How does a binder grip a surface where much of what is on offer is backbone? This site on a rhodanese domain-containing protein from a ray-finned fish mixes exposed peptide groups with small hydrophobic patches and charged side chains. Covering a polar group strips away its water, so a binder generally has to supply a hydrogen bond in return.

The target: MAISDKDISYSDLKALLTKSNKGLLVVDVRTKEEVDRGHIPGSIHIPVDTVESALALDPAEFQAKYGVPKPPLDTPELVFHCQMGRRGGVATDKARGLGFQKAVNYAGGYQEWSEKEG

The starting binder, a nanobody numbered sequentially along its chain: QVQLVESGGGLVQAGGSLRLSCTASGRTSSIAHMAWFRQAPGKERDRVSAITWNRGYTWYHDSVKGRFTISRDNAKNTVYLQMNSLKPEDTAVYYCAAQRGYGELEEEYFDYWGQGTQVTVSS

Modelled complex:
């Protein structure tokens, strides 16, 4: 399944996305310029330097800022990714530090996603 | 390029209702957030409501909660704002806006804007 307890694979992410679960939140932590050039469908954009403050917002503030419900601390469906894995790992660690203990990193990132979807 | 065209504005008495429509055309496959903003004379433009295109999550400014409902029809590339129990302070030009990604809902992150439609609520 995952290579580490914090990483998930392309096939793991596809399975999550295919289920169409309203609780799933995929967070793209790249820059706005990177996201504007292409992104995983349905992913929300929160830059890596903003993730910690974003997840510290109360639920109403989070939804006002990002347009989607803030995930609960115990969610098994919080996925971070970046271009190639490093920033996604940083974001995952920040989220786990805030109590999102099941947060995971899609380590292949948008580079892998775009290659396999393309 | 995406074009947004609003319709449904007009003059209505306080307590009345209007339904605004915003139809997107062009390269619409990348649209993620859509929102309604409004600008009253002499005031800054404020966000009224927003909706996620594919999942249907909604957000409302406190001043319109319970009175306005945003909805979408993905087959028609159209977003609606049902405005009930209208008040004179709702008088403004209403703008439809669209964002390519699911980023922040602040005005500067919206890529595409319609021309606006006037809503006037008389007392």

All structures and binding effects here are computed, and none is measured. Each round edits the reference, meaning the best design so far. Edits are always in the binder, and the residues they contact are the target's.

What happens with W59L and L105E? W59, in CDR2, rests against A64. L105, in CDR3, lies on Y66 and G67 and makes a backbone-to-backbone hydrogen bond with K65.

Result: The modelled interface deteriorates sharply, and no reliable placement of the binder emerges. Putting a charge on the face of Y66 may be costly, but the smaller residue at 59 could contribute too.

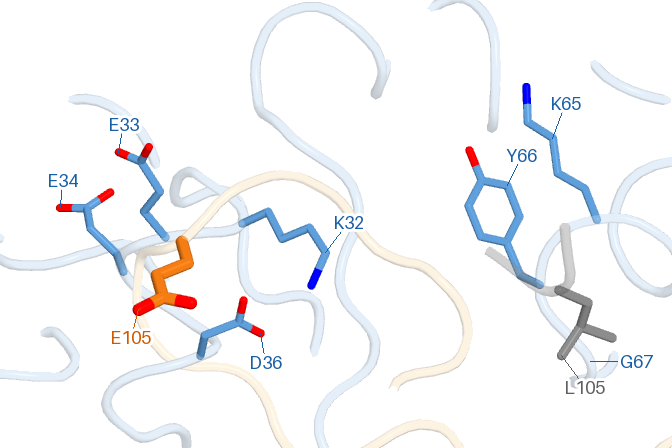
L105E laid onto the earlier pose near target K65, Y66 and G67, with the old side chain gray, the new one orange and target residues blue. Each close-up shows one of several predicted models, with close polar atoms joined by dashes; the text follows the consensus of the predictions, so the two can differ.

How do Y57H and Y102W fare? Y57, in CDR2, covers V68 and P69 and hydrogen-bonds to the K22 backbone. Y102, in CDR3, lies along G42, S43 and I44, pairing its backbone with that of H45.

Result: The predicted effect is negative. W102 keeps the pairing and trades G42 for V68. H57 still covers its patch but loses the bond to K22, a plausible cost.

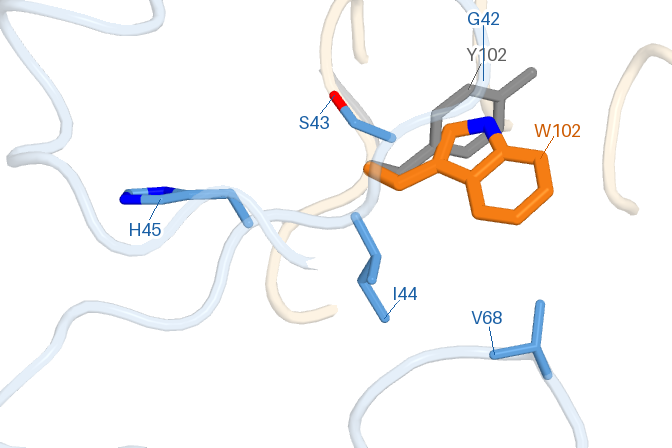
Y102W beside target G42, S43, I44, H45 and V68.

What about Y102Q with D111N? Amides replace both the ring lying along G42 to I44 and a CDR3 acid that only grazes K32.

Result: The variant is far less likely to bind, by the model. It has no dependable pose, so contacts cannot show which edit matters.

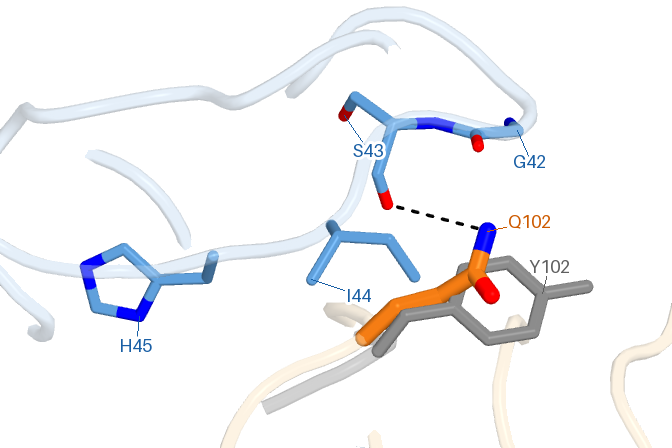
Y102Q with target G42, S43, I44 and H45.

What does R100K do on its own? R100, in CDR3, forms a salt bridge with D36.

Result: The edit is predicted to boost binding, and K100 enters the reference. The salt bridge gives way to simple contact with D36, while the backbone at 100 now hydrogen-bonds to H39. Seating the loop may matter more here than pairing charges.

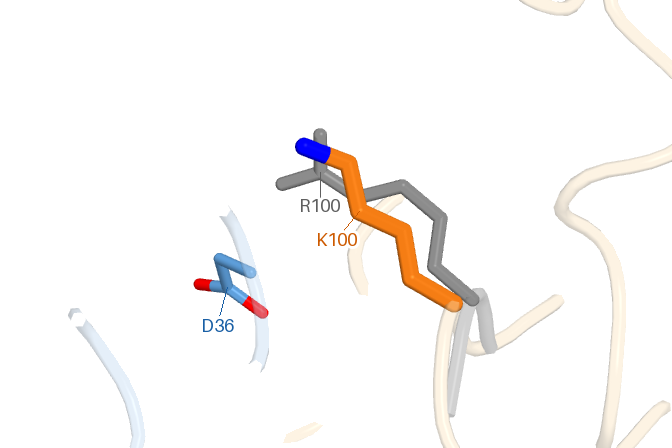
R100K next to target D36.

Where do N54D and Y102D lead? N54, in CDR2, just brushes G42, and Y102 still runs alongside G42 to H45.

Result: The predicted effect is strongly negative, and the binder adopts a different pose. D54 touches R86, and D102 forms salt bridges with R86 and R87. These arginines may draw the new acids away from the original site.

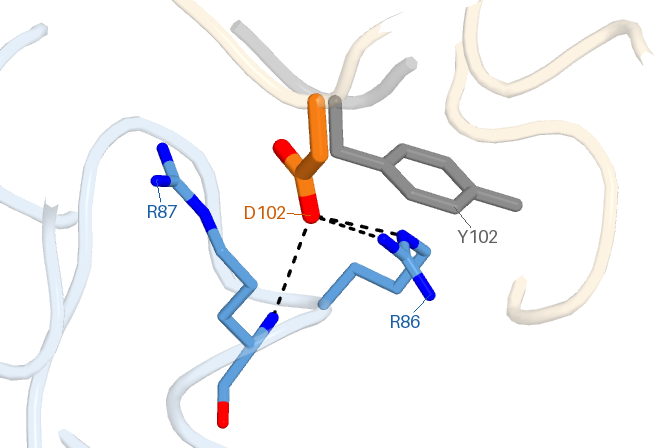
Y102D by target R86 and R87, with the old binder laid onto the new pose.

How does CDR3 respond to K100L and G101I? K100 touches D36 and bonds to H39 through its backbone, while G101 scarcely reaches H39.

Result: The modelled interface improves, and both edits are carried forward. L100 leaves D36 but keeps the backbone bond. I101 nestles against V35, H39, S43 and H45, probably filling space that glycine left empty.

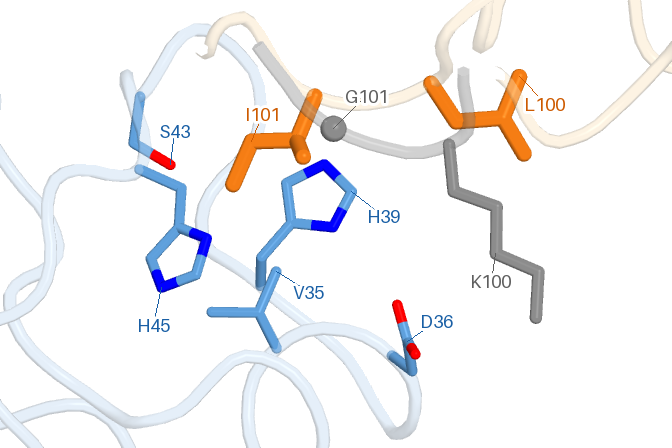
G101I and K100L among target V35, D36, H39, S43 and H45.

What follows from L100S and Y109D? L100 contributes its backbone bond to H39, and Y109, also in CDR3, has no consistent contact in this reference.

Result: The pair is predicted to diminish binding greatly. S100 drops the bond and only skims H39, while D109 makes no lasting contact. So little changes at the interface that the size of the loss is unexplained.

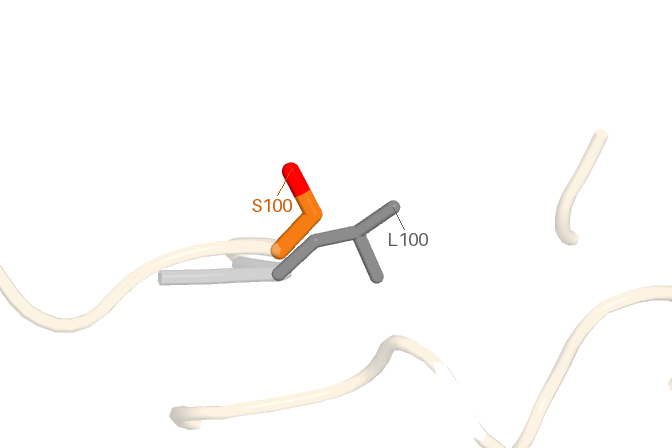
L100S, with no target residue close enough to draw.

And W59I with I101Q? W59 sits on A64, and I101 occupies the patch formed by V35, H39, S43 and H45.

Result: The predicted effect is about neutral, so the reference stands. I59 makes only glancing contact with Q63 and A64. Q101 gives up V35 but stays against H39 and H45 and hydrogen-bonds to S43. Elsewhere, Y102 reaches V68 and E104 gains a salt bridge with K65, so gains may offset losses.

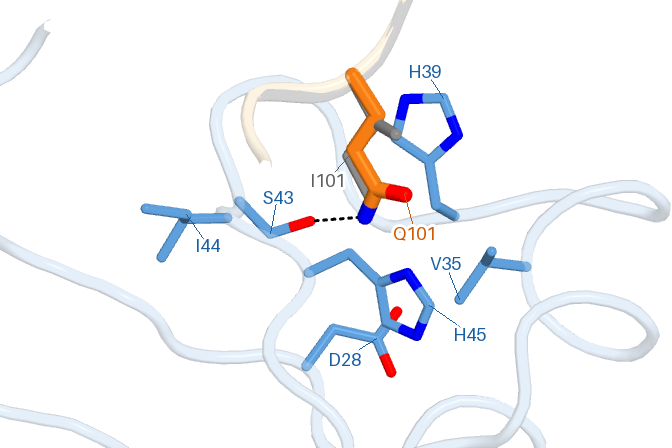
I101Q amid target V35, H39, S43 and H45.

What comes of H33Q and I101G? H33, in CDR1, touches G67, and the second edit removes the side chain lying between V35 and H45.

Result: This design is less likely to bind, by the model. Q33 hydrogen-bonds to the Y66 backbone and Y102 picks up V68, but G101 retains only a faint touch on H39. The emptied patch is the likelier cause.

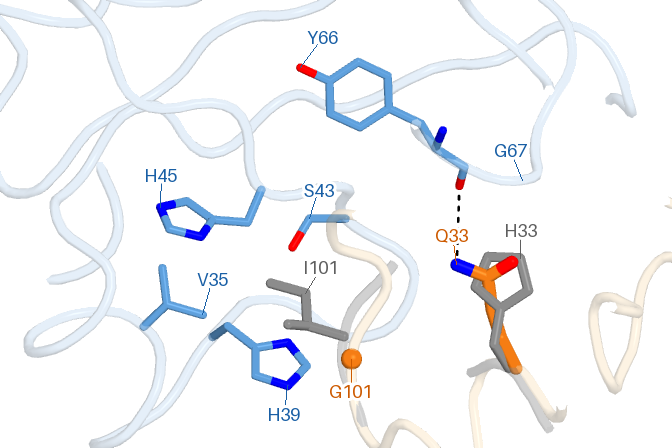
I101G and H33Q with target V35, H39, S43, H45, Y66 and G67.

How do L100I and Y102H play out? L100 bonds to H39, while Y102 covers G42 to I44 and here pairs its backbone with both S43 and H45.

Result: The modelled interface deteriorates. I100 loses steady contact, H102 keeps the H45 bond but not the one to S43, and I101 slips off H45. Isoleucine branches close to the backbone, which may shift the loop.

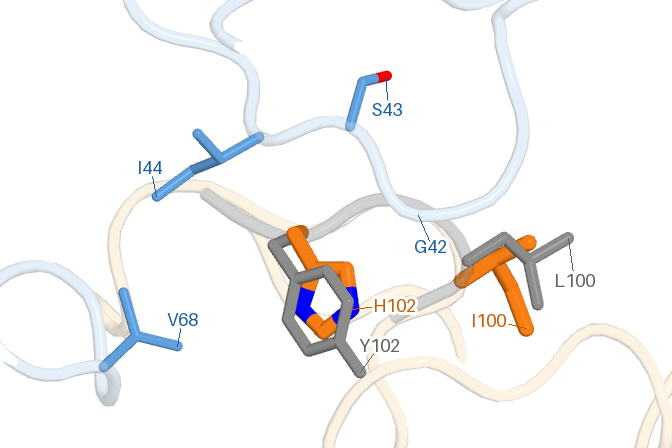
Y102H and L100I near target G42, S43, I44 and V68.

What if CDR3 takes I101G and E104G together? I101 fills the patch by H39, and E104 lies against K65 and Y66.

Result: Predicted binding falls steeply, and the model cannot settle on a complex. Two glycines remove contact surface and probably loosen the loop as well.

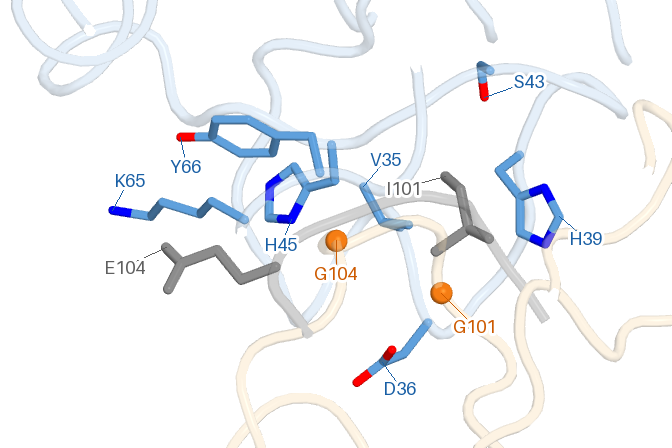
I101G and E104G with target V35, H39, S43, H45, K65 and Y66.

What happens when H33Q is paired with Y102E? H33 touches G67, and Y102 spans G42 to I44 with backbone bonds to S43 and H45.

Result: The predicted effect is positive, and both edits join the reference. Q33 again bonds to the Y66 backbone, while E102 keeps I44 and the H45 pairing. Y57 gains contact with K22, I101 with I44 and L105 with K65. The binder seems to sit more snugly, though neither edit can claim sole credit.

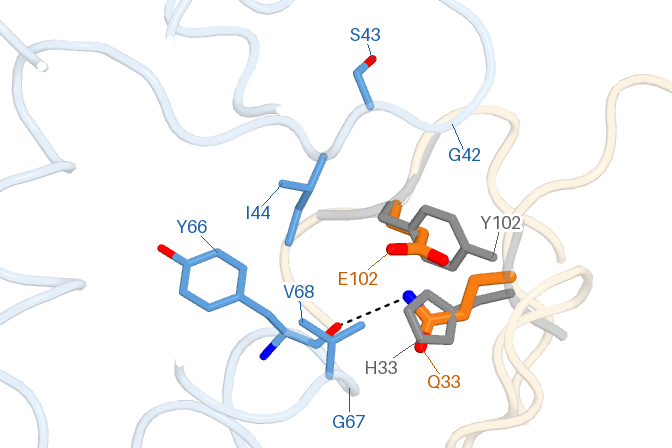
Y102E and H33Q beside target G42 to I44 and Y66 to V68.

What do T58D and Y109K bring? T58, in CDR2, hydrogen-bonds through its backbone to Q63, and Y109 now leans on K32.

Result: Binding is much less likely, by the model, which finds no convincing pose. K109 could repel K32, or the acid at 58 could unsettle CDR2.

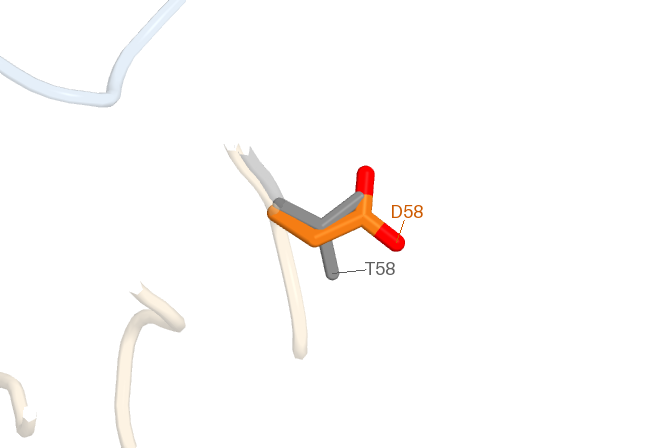
T58D laid onto the earlier pose, with no target residue close enough to draw.

What does L105F do alone? L105 fits against K65, Y66 and G67 and shares a backbone bond with K65.

Result: The modelled interface deteriorates badly. F105 keeps that bond and still touches Y66 and G67, but its close fit against K65 goes, as do the bonds from Q33 to Y66 and T58 to Q63. The larger ring probably nudges this stretch of target away from the binder.

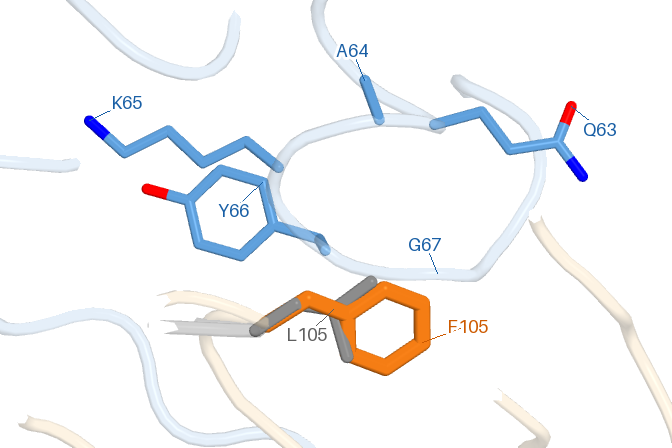
L105F against the target stretch from Q63 to G67.

How about Y57G with Y109F? Y57 touches K22, V68 and P69 and bonds to the K22 backbone, while Y109 rests on K32.

Result: The predicted effect is heavily negative, with no trustworthy pose. Losing the whole side chain at 57 seems a likelier cause than losing a hydroxyl at 109.

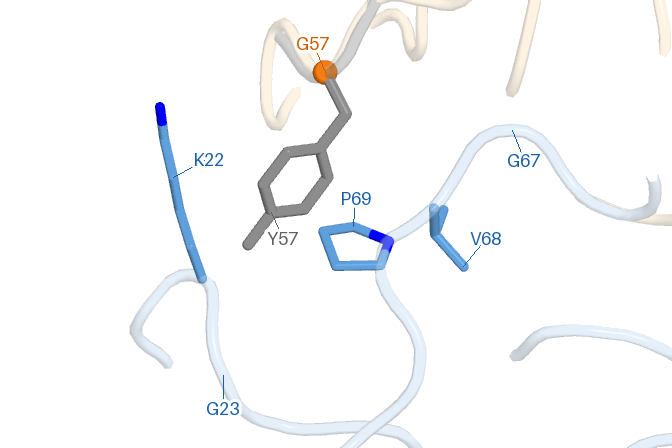
Y57G laid onto the earlier pose near target K22, V68 and P69.

What changes with R55L and E102L? R55, in CDR2, hydrogen-bonds to K22 and the L24 backbone. E102 touches I44 and pairs with H45.

Result: The two leucines are predicted to boost binding, and the reference takes both. L55 exchanges its hydrogen bonds for packing against K22, and L102 adds V68 while keeping I44 and the H45 pairing. Nonpolar contact plausibly outweighs those lost bonds and a lost salt bridge between D111 and K32.

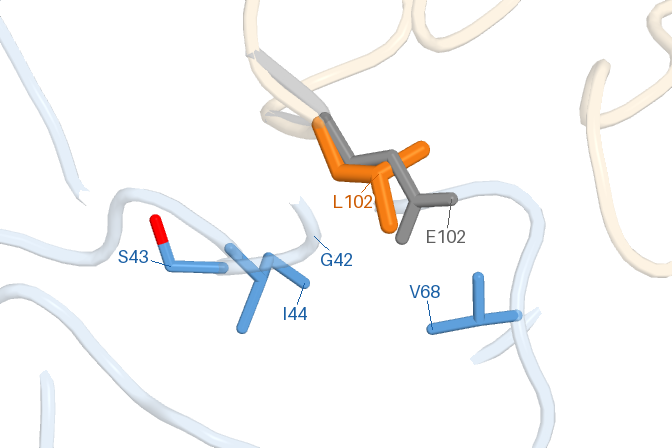
E102L beside target G42, S43, I44 and V68.

What is the effect of G103W and L105F? G103, in CDR3, lightly touches I44, H45, K65 and Y66, and L105 lies along K65 to G67.

Result: The model rates binding far less likely and cannot place the binder with confidence. L105F was already costly alone, so any added crowding from tryptophan remains a guess.

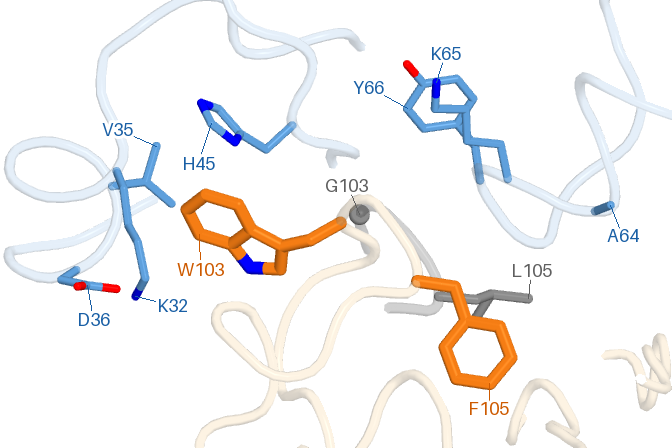
G103W and L105F among target H45, A64, K65 and Y66.

The best design overall carries H33Q, R55L, R100L, G101I and Y102L. Its interface is confidently modelled, and it is predicted to bind far better than the start.

Its sequence: QVQLVESGGGLVQAGGSLRLSCTASGRTSSIAQMAWFRQAPGKERDRVSAITWNLGYTWYHDSVKGRFTISRDNAKNTVYLQMNSLKPEDTAVYYCAAQLILGELEEEYFDYWGQGTQVTVSS

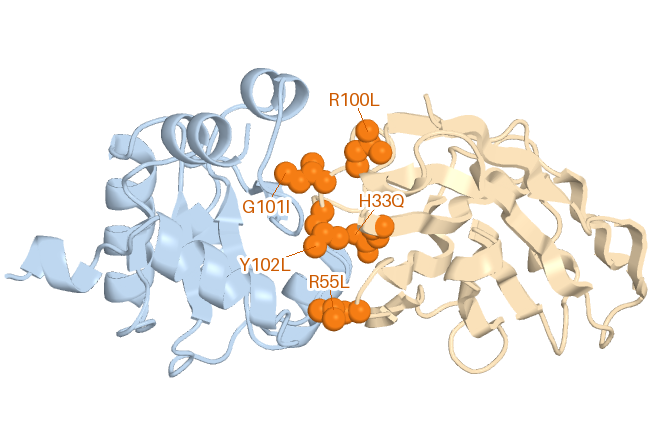
The final complex, with the target pale blue, the binder pale orange and side chains that differ from the start as orange spheres.

So what does this target want? The predictions favor a network of backbone hydrogen bonds. Binder positions 100, 102, 105 and 58 use their own backbones to reach H39, H45, K65 and Q63, while Q33, framework R47 and Y57 bond to the target backbone at Y66, A64 and K22.

Around that network, they favor medium-sized nonpolar side chains: leucine at 55, 100, 102 and 105, and isoleucine at 101, where glutamine also appears tolerated. Y57 over V68 and P69 and E104 against K65 and Y66 look worth keeping, while W59 seems more negotiable.

The clearest thing to avoid is phenylalanine at 105. Paired edits also argue against glycine at 57 or 101, and against acids at both 54 and 102. Salt bridges appear secondary, since the best design gives up the one to D36 and even leaves its own D111 near that like charge.